Q: The target is a TF-B3 domain-containing protein from Byttnerioideae, possibly just one domain of it.

Target sequence: MTLFSKPLTKSDVEKSLLIPTHSFNTLPLEEGQFFNMNVVDSAGNAWTFPCFIQQNNDEIKGPSVISVGWLKFLHNKDVRVGDTVFLYQISLDDNCTGTQFRIEVKRKIRLLGQDIWAAVDQ

Starting antibody Fv: VH: QVQLVQSGAEVKKPGASVKVSCKGSGYTFTRFKIHWVRQAPGQRLEWIGEILPEDGKTKYNQKFKGRVTLTVDISASTAYMELSSLRSEDTAVYYCARGGTKNGLDILNIWGQGTLVTVSS VL: DVVMTQSPLSLPVTPGEPASISCRSSQSLLNSIINDDLNWYLQKPGQSPQLLIYGGDFLLSGVPDRFSGSGSGTDFTLKISRVEAEDVGVYYCMQNYQKPYTFGQGTKVEIK

Backbone model:
């Protein structure tokens, strides 16, 4: 089940992946919390991303976002601005300690007059 | 807004005890560890210990063995650090800081304002 | 205990110039999942420590982009690309790899 997908911005590729907190509405998350996100990539490699739930205390109060520390995952990968990240939940239970995620990064390419998704994160 | 507010400065004589309070607000107090860290004048920061309010479990820096006690009052959303058998070298600013959840990433991001404890004869 | 060693201990800088602070640990801070348990704090005069960087190189939201962290294992660096007056204070590295958590000696950054 896809929890989240978006086209990557320059900030996502160079700093941290920003995810809306509501994408994780089954998790007990609070502003200013740090947690680890356990993911498996397309090649079957396991990763743990340190995450921070941004505090929203400016004059303009928007929805909370999760900052995902994924730059080590991007190392040696040809990920570009405009590629699309997909995050899937494959949890065996409802608490954060047993929750597993799958991550994919894909690029839309035109082949034989059709748009198809090509994997980038291999 | 997540906030830690500490009790006021203390002046103590050697051999006495001091109890510093740290009131948390703006978050679920029971879920997050409270760490205690001190800084003697001109010295580096020094970790004292931690307590998880939901189960009362503590861990202490062995340096303070037998002299420090960390407690919480969940109904008041307040953590306490008591340091006994005070010596002049215990003169420092004492900070509380919010850490991680029970199984979470333990990063000290939110700090109290600090409490100066002066031990003098 | 993990010993954290910073250099330099005093760093006078001219506004607008870069600054670089080194931190070395007595053992690797790289945890089993390829993250470094190394944090950087700034303590401005008369204030509590404030977190700048966690996990070796992850900049906390709201911290200016002129700050960056690098390094892995035992050797870490904090850089300020262009020092501003508000950056004055004592910078500490801190390990949260194992208890007791330990801090470096601090690097006092001053405008000269």
């Amino acid at each position: 089940m896809t929890l989240f997908s978006k086209p990557l911005t320059k900030s996502d590729v160079e700093k941290s992946l920003l995810i809306p907190t509501h994408s994780f509405n089954t998790l007990p998350l609070e502003e200013g919390q740090f947690f680890n996100m356990n993911v498996v990539d397309s090649a079957g490699n396991a990763w743990t991303f340190p995450c921070f739930i941004q505090q929203n205390n400016d004059e303009i109060k928007g929805p909370s976002v999760i900052s995902v520390g994924w730059l080590k995952f991007l190392h040696n990968k040809d990920v570009r601005v405009g590629d699309t990240v997909f995050l899937y939940q494959i949890s065996l239970d409802d608490n954060c300690t047993g929750t597993q995620f799958r991550i994919e990064v894909k690029r839309k390419i035109r082949l034989l007059g059709q748009d198809i998704w090509a994997a980038v994160d291999q | 807004q997540v906030q830690l507010v500490q009790s006021g400065a203390e002046v103590k004589k050697p051999g006495a005890s001091v109890k510093v309070s740290c009131k948390g607000s703006g978050y679920t107090f029971t879920r997050f560890k409270i760490h205690w860290v001190r800084q003697a004048p001109g010295q580096r920061l020094e970790w004292i210990g931690e307590i998880l309010p939901e189960d009362g479990k503590t861990k202490y820096n062995q340096k303070f063995k037998g002299r420090v006690t960390l407690t919480v009052d969940i109904s008041a959303s307040t953590a306490y650090m008591e340091l006994s058998s005070l010596r002049s070298e215990d003169t420092a600013v004492y900070y509380c800081a919010r850490g991680g959840t029970k199984n979470g990433l333990d990063i000290l991001n939110i700090w109290g304002q600090g409490t100066l404890v002066t031990v003098s004869s | 205990d993990v010993v954290m060693t910073q250099s330099p201990l005093s760093l006078p800088v001219t506004p607008g110039e870069p600054a670089s602070i080194s931190c070395r640990s007595s053992q690797s801070l790289l945890n089993s999942i390829i993250n470094d348990d190394l944090n950087w704090y700034l303590q401005k005069p008369g204030q509590s420590p404030q977190l700048l960087i966690y996990g070796g190189d992850f900049l906390l939201s709201g911290v200016p982009d002129r700050f960056s962290g690098s390094g892995s294992g035992t050797d870490f660096t904090l850089k300020i690309s262009r020092v501003e007056a508000e950056d004055v204070g004592v910078y500490y590295c801190m390990q949260n790899y194992q208890k007791p958590y330990t801090f470096g000696q601090g690097t006092k950054v001053e405008i000269k």

Where does the antibody sit?

A: It covers target strands bearing F34, F35, P50 and F52, with E30, K15 and K72 providing charged contacts. Numbering is sequential along each chain. All structures and binding effects here are computed, not measured.

Q: What happens in the first trial, heavy-chain R31->L?

A: R31 forms a salt bridge with target E30 and a hydrogen bond to the target's P28 backbone. Predicted affinity is lower than for the starting design, which is kept. No reliable pose emerges, but leucine's side chain can form neither bond, which probably matters.

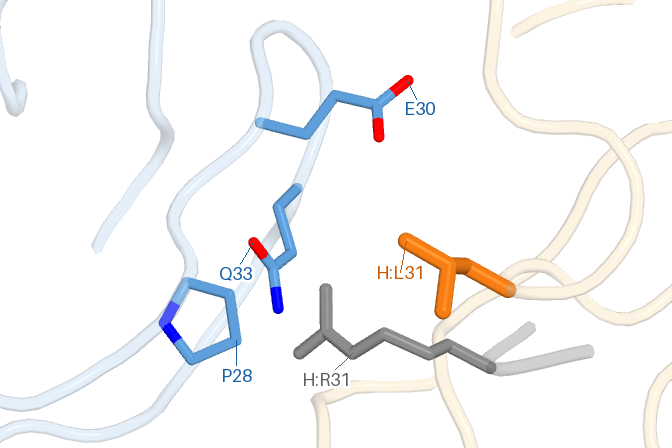
Heavy-chain R31->L near target P28, E30 and Q33, with the old side chain gray, the new one orange and target residues blue. Throughout, dashed lines are the polar contacts of just the one model drawn; the description keeps to bonds found in a majority of the models.

Q: What about heavy-chain F32->L with I107->V?

A: F32 rests against target E30 and Q33, and I107 against target F34. The pair is predicted to be severely damaging and is dropped. The pose is uncertain. Smaller side chains may leave gaps, though neither substitution can be blamed individually.

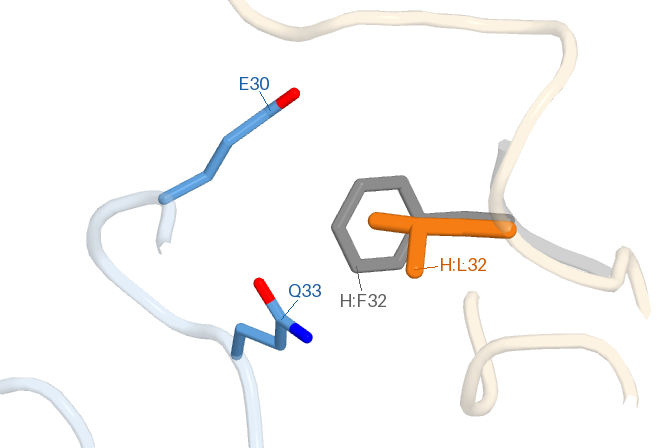
Heavy-chain F32->L beside target E30 and Q33.

Q: And light-chain I33->N with I34->G?

A: I33 has no steady target contact, while I34 touches target W47 and hydrogen-bonds through its backbone to target K72. The modelled interaction gets stronger, making this the best design so far. N33 meets target T48, and G34 keeps only the backbone bond. Light-chain L51, Y54 and F58 gain contacts with target F34, F52 and L71, respectively. Together, the substitutions may let the light chain settle closer.

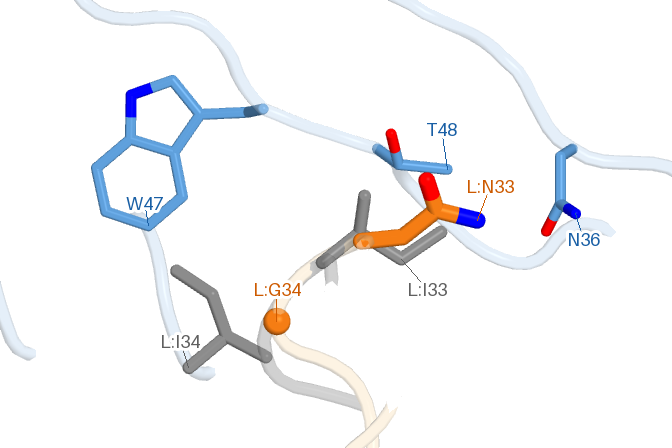
Light-chain I33->N and I34->G with target N36, W47 and T48.

Q: From there, what do heavy-chain T101->D and light-chain L60->I do?

A: T101 only grazes target Q33, and L60 lies against target F34 and F52. The pair is predicted to be tolerated, without clear gain, and is not carried forward. Both new residues keep those contacts, suggesting that isoleucine fits the same greasy patch. Heavy-chain R31 adds a hydrogen bond to target Q33, and heavy-chain L105 reaches target N36.

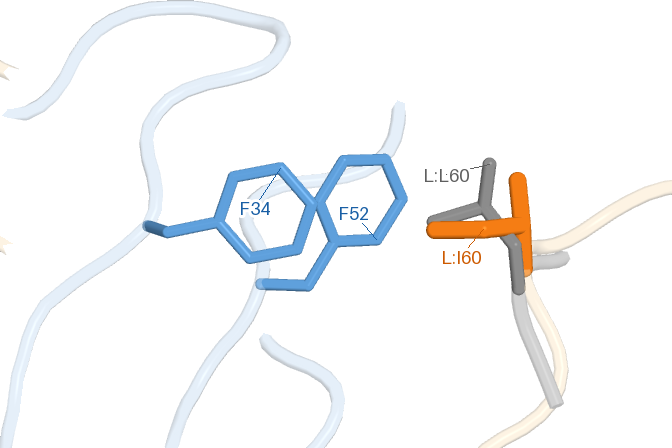
Light-chain L60->I beside target F34 and F52.

Q: How about heavy-chain T101->Y with light-chain N35->L?

A: T101 skims target Q33, whereas N35 hydrogen-bonds to the target's T48 backbone and touches P50. This trial is predicted to destabilize the complex greatly. Y101 leans on Q33 and L35 still meets P50, but the T48 bond disappears, as do the bonds from light-chain G34 to target K72 and heavy-chain R31 to target P28. Losing asparagine's polar anchor is a plausible cause, although the bulky tyrosine may contribute.

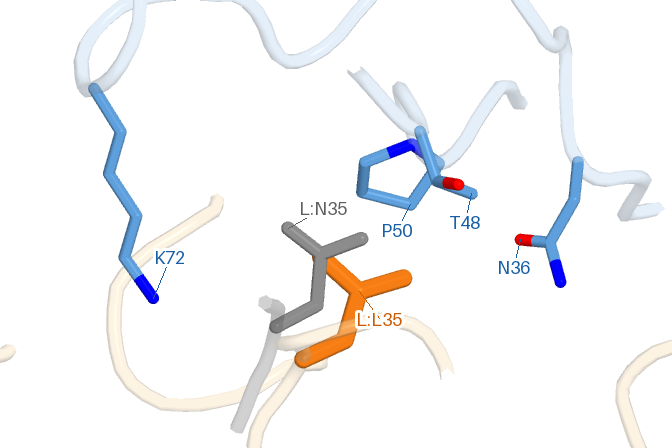
Light-chain N35->L among target N36, T48, P50 and K72.

Q: What follows from heavy-chain L105->V with L108->A?

A: L105 nestles against target F34, F35 and P50, while L108 has no lasting target contact. Predicted affinity is far lower, and the antibody cannot be placed confidently. Valine may be too short for this patch, or alanine may leave the loop less supported.

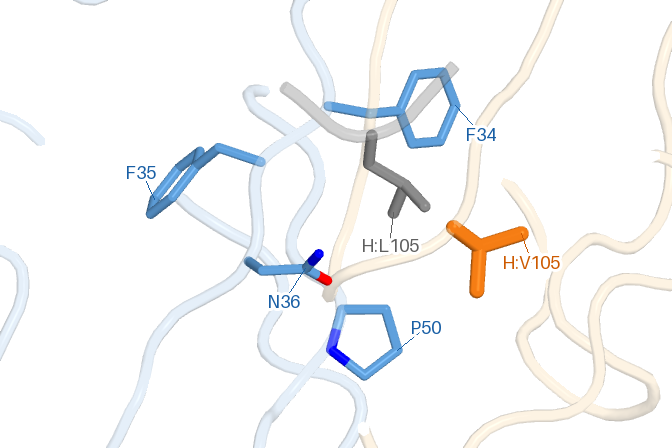
Heavy-chain L105->V, overlaid on the earlier design's pose, with target F34, F35, N36 and P50.

Q: And light-chain F58->Y?

A: F58 contacts target P50, G69 and L71. The substitution is predicted to be advantageous and joins the best design so far. Tyrosine keeps those contacts and hydrogen-bonds to the target backbone at G69, W70 and L71. Light-chain Y54 also gains a bond to the target's P50 backbone. The added hydroxyl probably satisfies exposed backbone groups without sacrificing ring packing.

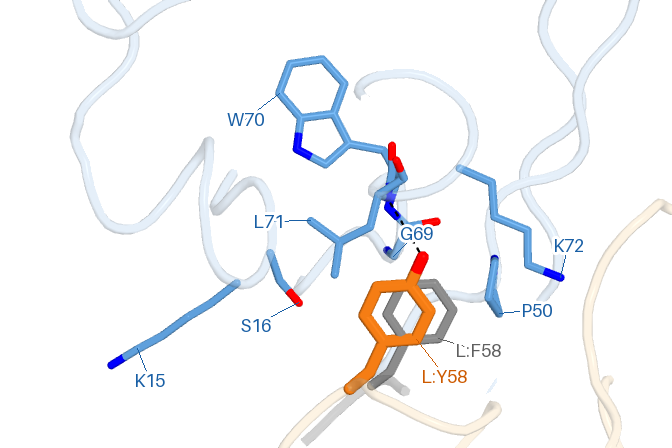
Light-chain F58->Y with target P50, G69, W70 and L71.

Q: What does light-chain N35->H do to that design?

A: N35 still bonds to the target's T48 backbone and touches P50. The modelled interaction gets weaker, so asparagine stays. Histidine preserves both contacts, but light-chain Y54 loses its packing and hydrogen bond with target P50. The larger ring may disturb that neighbor.

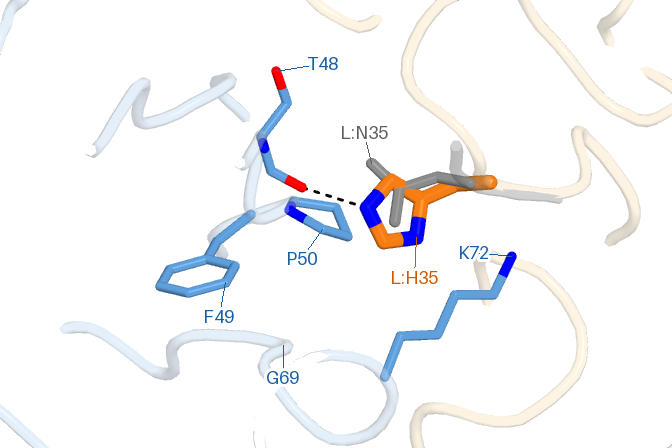
Light-chain N35->H near target T48, F49 and P50.

Q: What if light-chain G34->L and Y58->L come together?

A: G34 has its backbone bond to target K72, and Y58 has its packing and its bonds to target G69, W70 and L71. Predicted affinity is about unchanged, and neither substitution is kept. L34 merely brushes K72, L58 keeps the packing without the bonds, and light-chain Y54 lets go of target P50. The contacts do not explain why these losses cost so little.

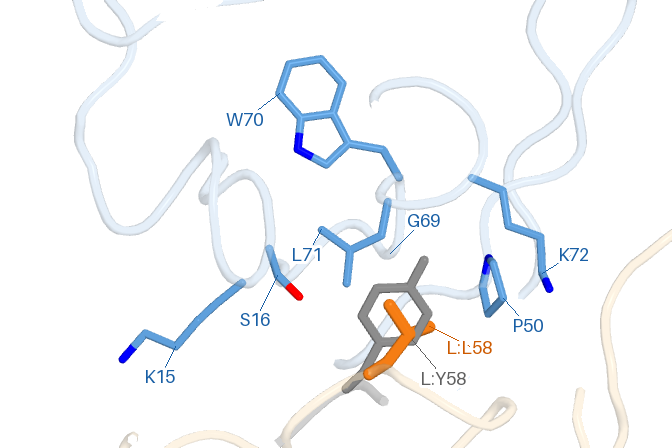
Light-chain Y58->L with target P50, G69, W70 and L71.

Q: And heavy-chain F32->N with light-chain Y58->M?

A: F32 lies against target E30 and Q33, and Y58 against target P50, G69 and L71. This pair is predicted to be tolerated, leaving the best design so far in place. N32 hydrogen-bonds to target Q33, M58 touches target S16 and G69, and heavy-chain L105 reaches target N36. These gains may offset the hydrogen bonds lost from tyrosine and from heavy-chain T28, R31 and R98.

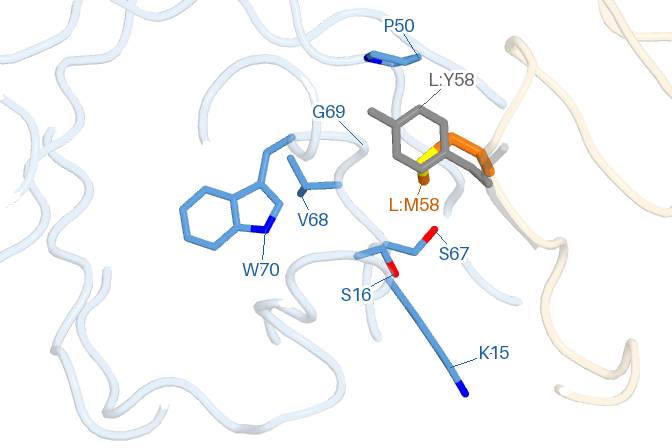
Light-chain Y58->M near target S16, P50 and G69.

Q: How does heavy-chain L105->I fare with light-chain D57->S?

A: L105 sits on target F34, F35 and P50, while D57 scarcely reaches target L71. The modelled interaction gets much weaker, with no dependable pose. Isoleucine branches nearer the backbone than leucine and may fit poorly, but the serine's effect cannot be separated out.

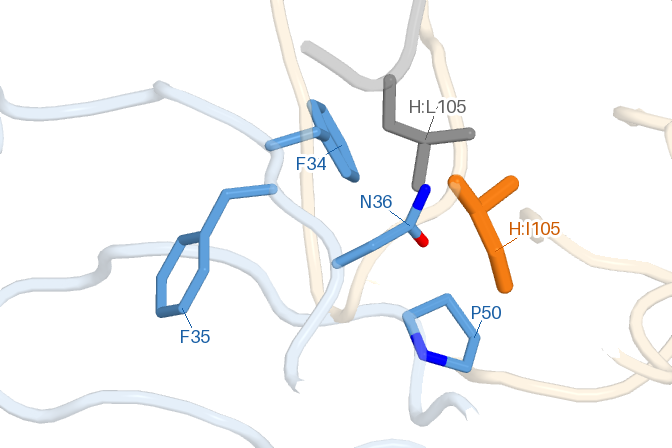
Heavy-chain L105->I, overlaid on the earlier design's pose, with target F34, F35, N36 and P50.

Q: What about light-chain N33->D with Y54->L?

A: N33 touches target T48. The framework residue Y54 spans target F34, P50 and F52 and bonds to the P50 backbone. The pair is predicted to destabilize the complex. D33 retains T48, but L54 loses F52 and the hydrogen bond. Target K72 trades its bond with light-chain G34 for light-chain G55 and D57. Either the missing ring or the added charge could be responsible.

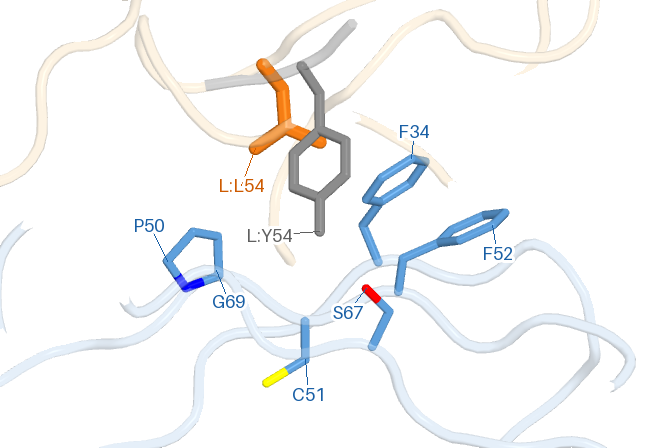
Light-chain Y54->L beside target F34, P50 and F52.

Q: And heavy-chain L105->V with light-chain Y58->F?

A: Both old residues touch target P50, with L105 also covering F34 and F35, and Y58 bonding to the target backbone. This trial is predicted to be highly damaging. The pose shifts, V105 no longer reaches P50, and F58 loses the hydrogen bonds and target L71. Phenylalanine already trails tyrosine in the direct comparison, and the shorter valine probably adds to the cost.

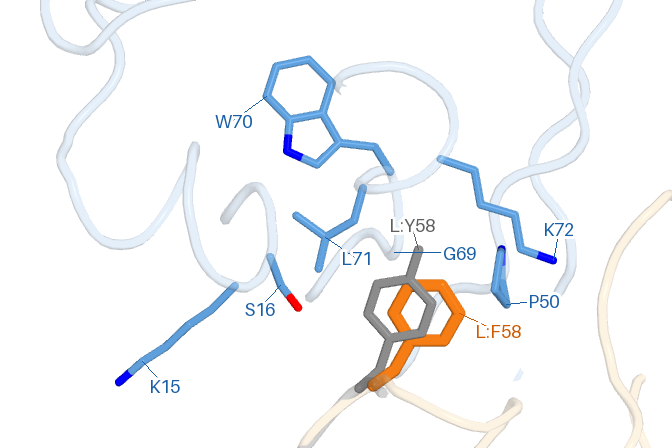
Light-chain Y58->F with target P50, G69, W70 and L71.

Q: What comes of heavy-chain R31->N with L105->Y?

A: R31 engages target P28 and E30, and L105 covers target F34, F35 and P50. Predicted affinity is lower. Y105 keeps leucine's contacts, while N31 makes only glancing contact with E30. The lost salt bridge and backbone bond are the likelier cause, though tyrosine is not assessed alone.

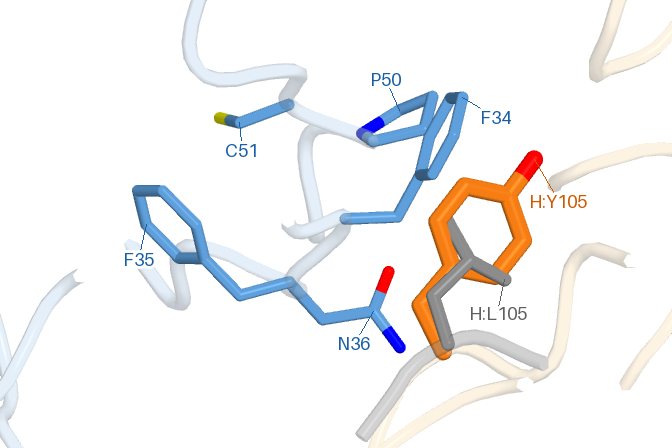
Heavy-chain L105->Y against target F34, F35 and P50.

Q: Which design ranks highest overall?

A: The one carrying light-chain I33->N, I34->G and F58->Y, whose predicted affinity is far higher than the starting design's.

Its sequence: VH: QVQLVQSGAEVKKPGASVKVSCKGSGYTFTRFKIHWVRQAPGQRLEWIGEILPEDGKTKYNQKFKGRVTLTVDISASTAYMELSSLRSEDTAVYYCARGGTKNGLDILNIWGQGTLVTVSS VL: DVVMTQSPLSLPVTPGEPASISCRSSQSLLNSNGNDDLNWYLQKPGQSPQLLIYGGDYLLSGVPDRFSGSGSGTDFTLKISRVEAEDVGVYYCMQNYQKPYTFGQGTKVEIK

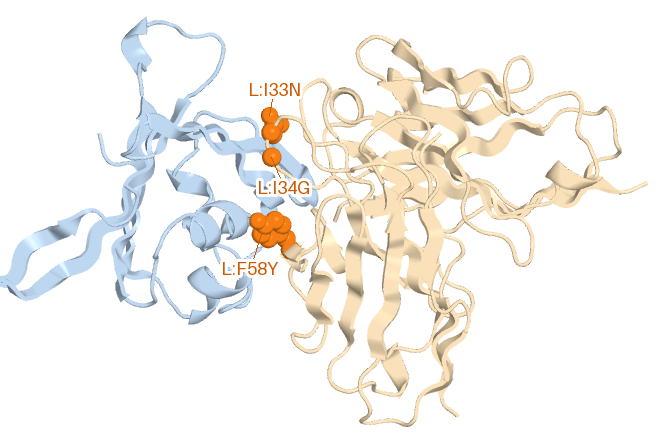
The whole final complex, with the target pale blue, the antibody pale orange and side chains that differ from the start as orange spheres.

Q: What does this target want from a binder?

A: The predictions favor hydrophobic cover over target F34, F35, P50 and F52, supplied by heavy-chain L105 and I107 and light-chain Y54 and L60. Around that patch, they favor heavy-chain R31 opposite target E30, compact, polar light-chain N35 at the target's T48 backbone, and light-chain N33 paired with G34. At light-chain 58, tyrosine outranks phenylalanine, although leucine and methionine are tolerated in combinations.

They argue against removing the heavy-chain R31 charge or replacing light-chain N35 with histidine or leucine. Valine or isoleucine at heavy-chain 105 and leucine at light-chain 54 also look unfavorable, though that evidence comes only from paired substitutions.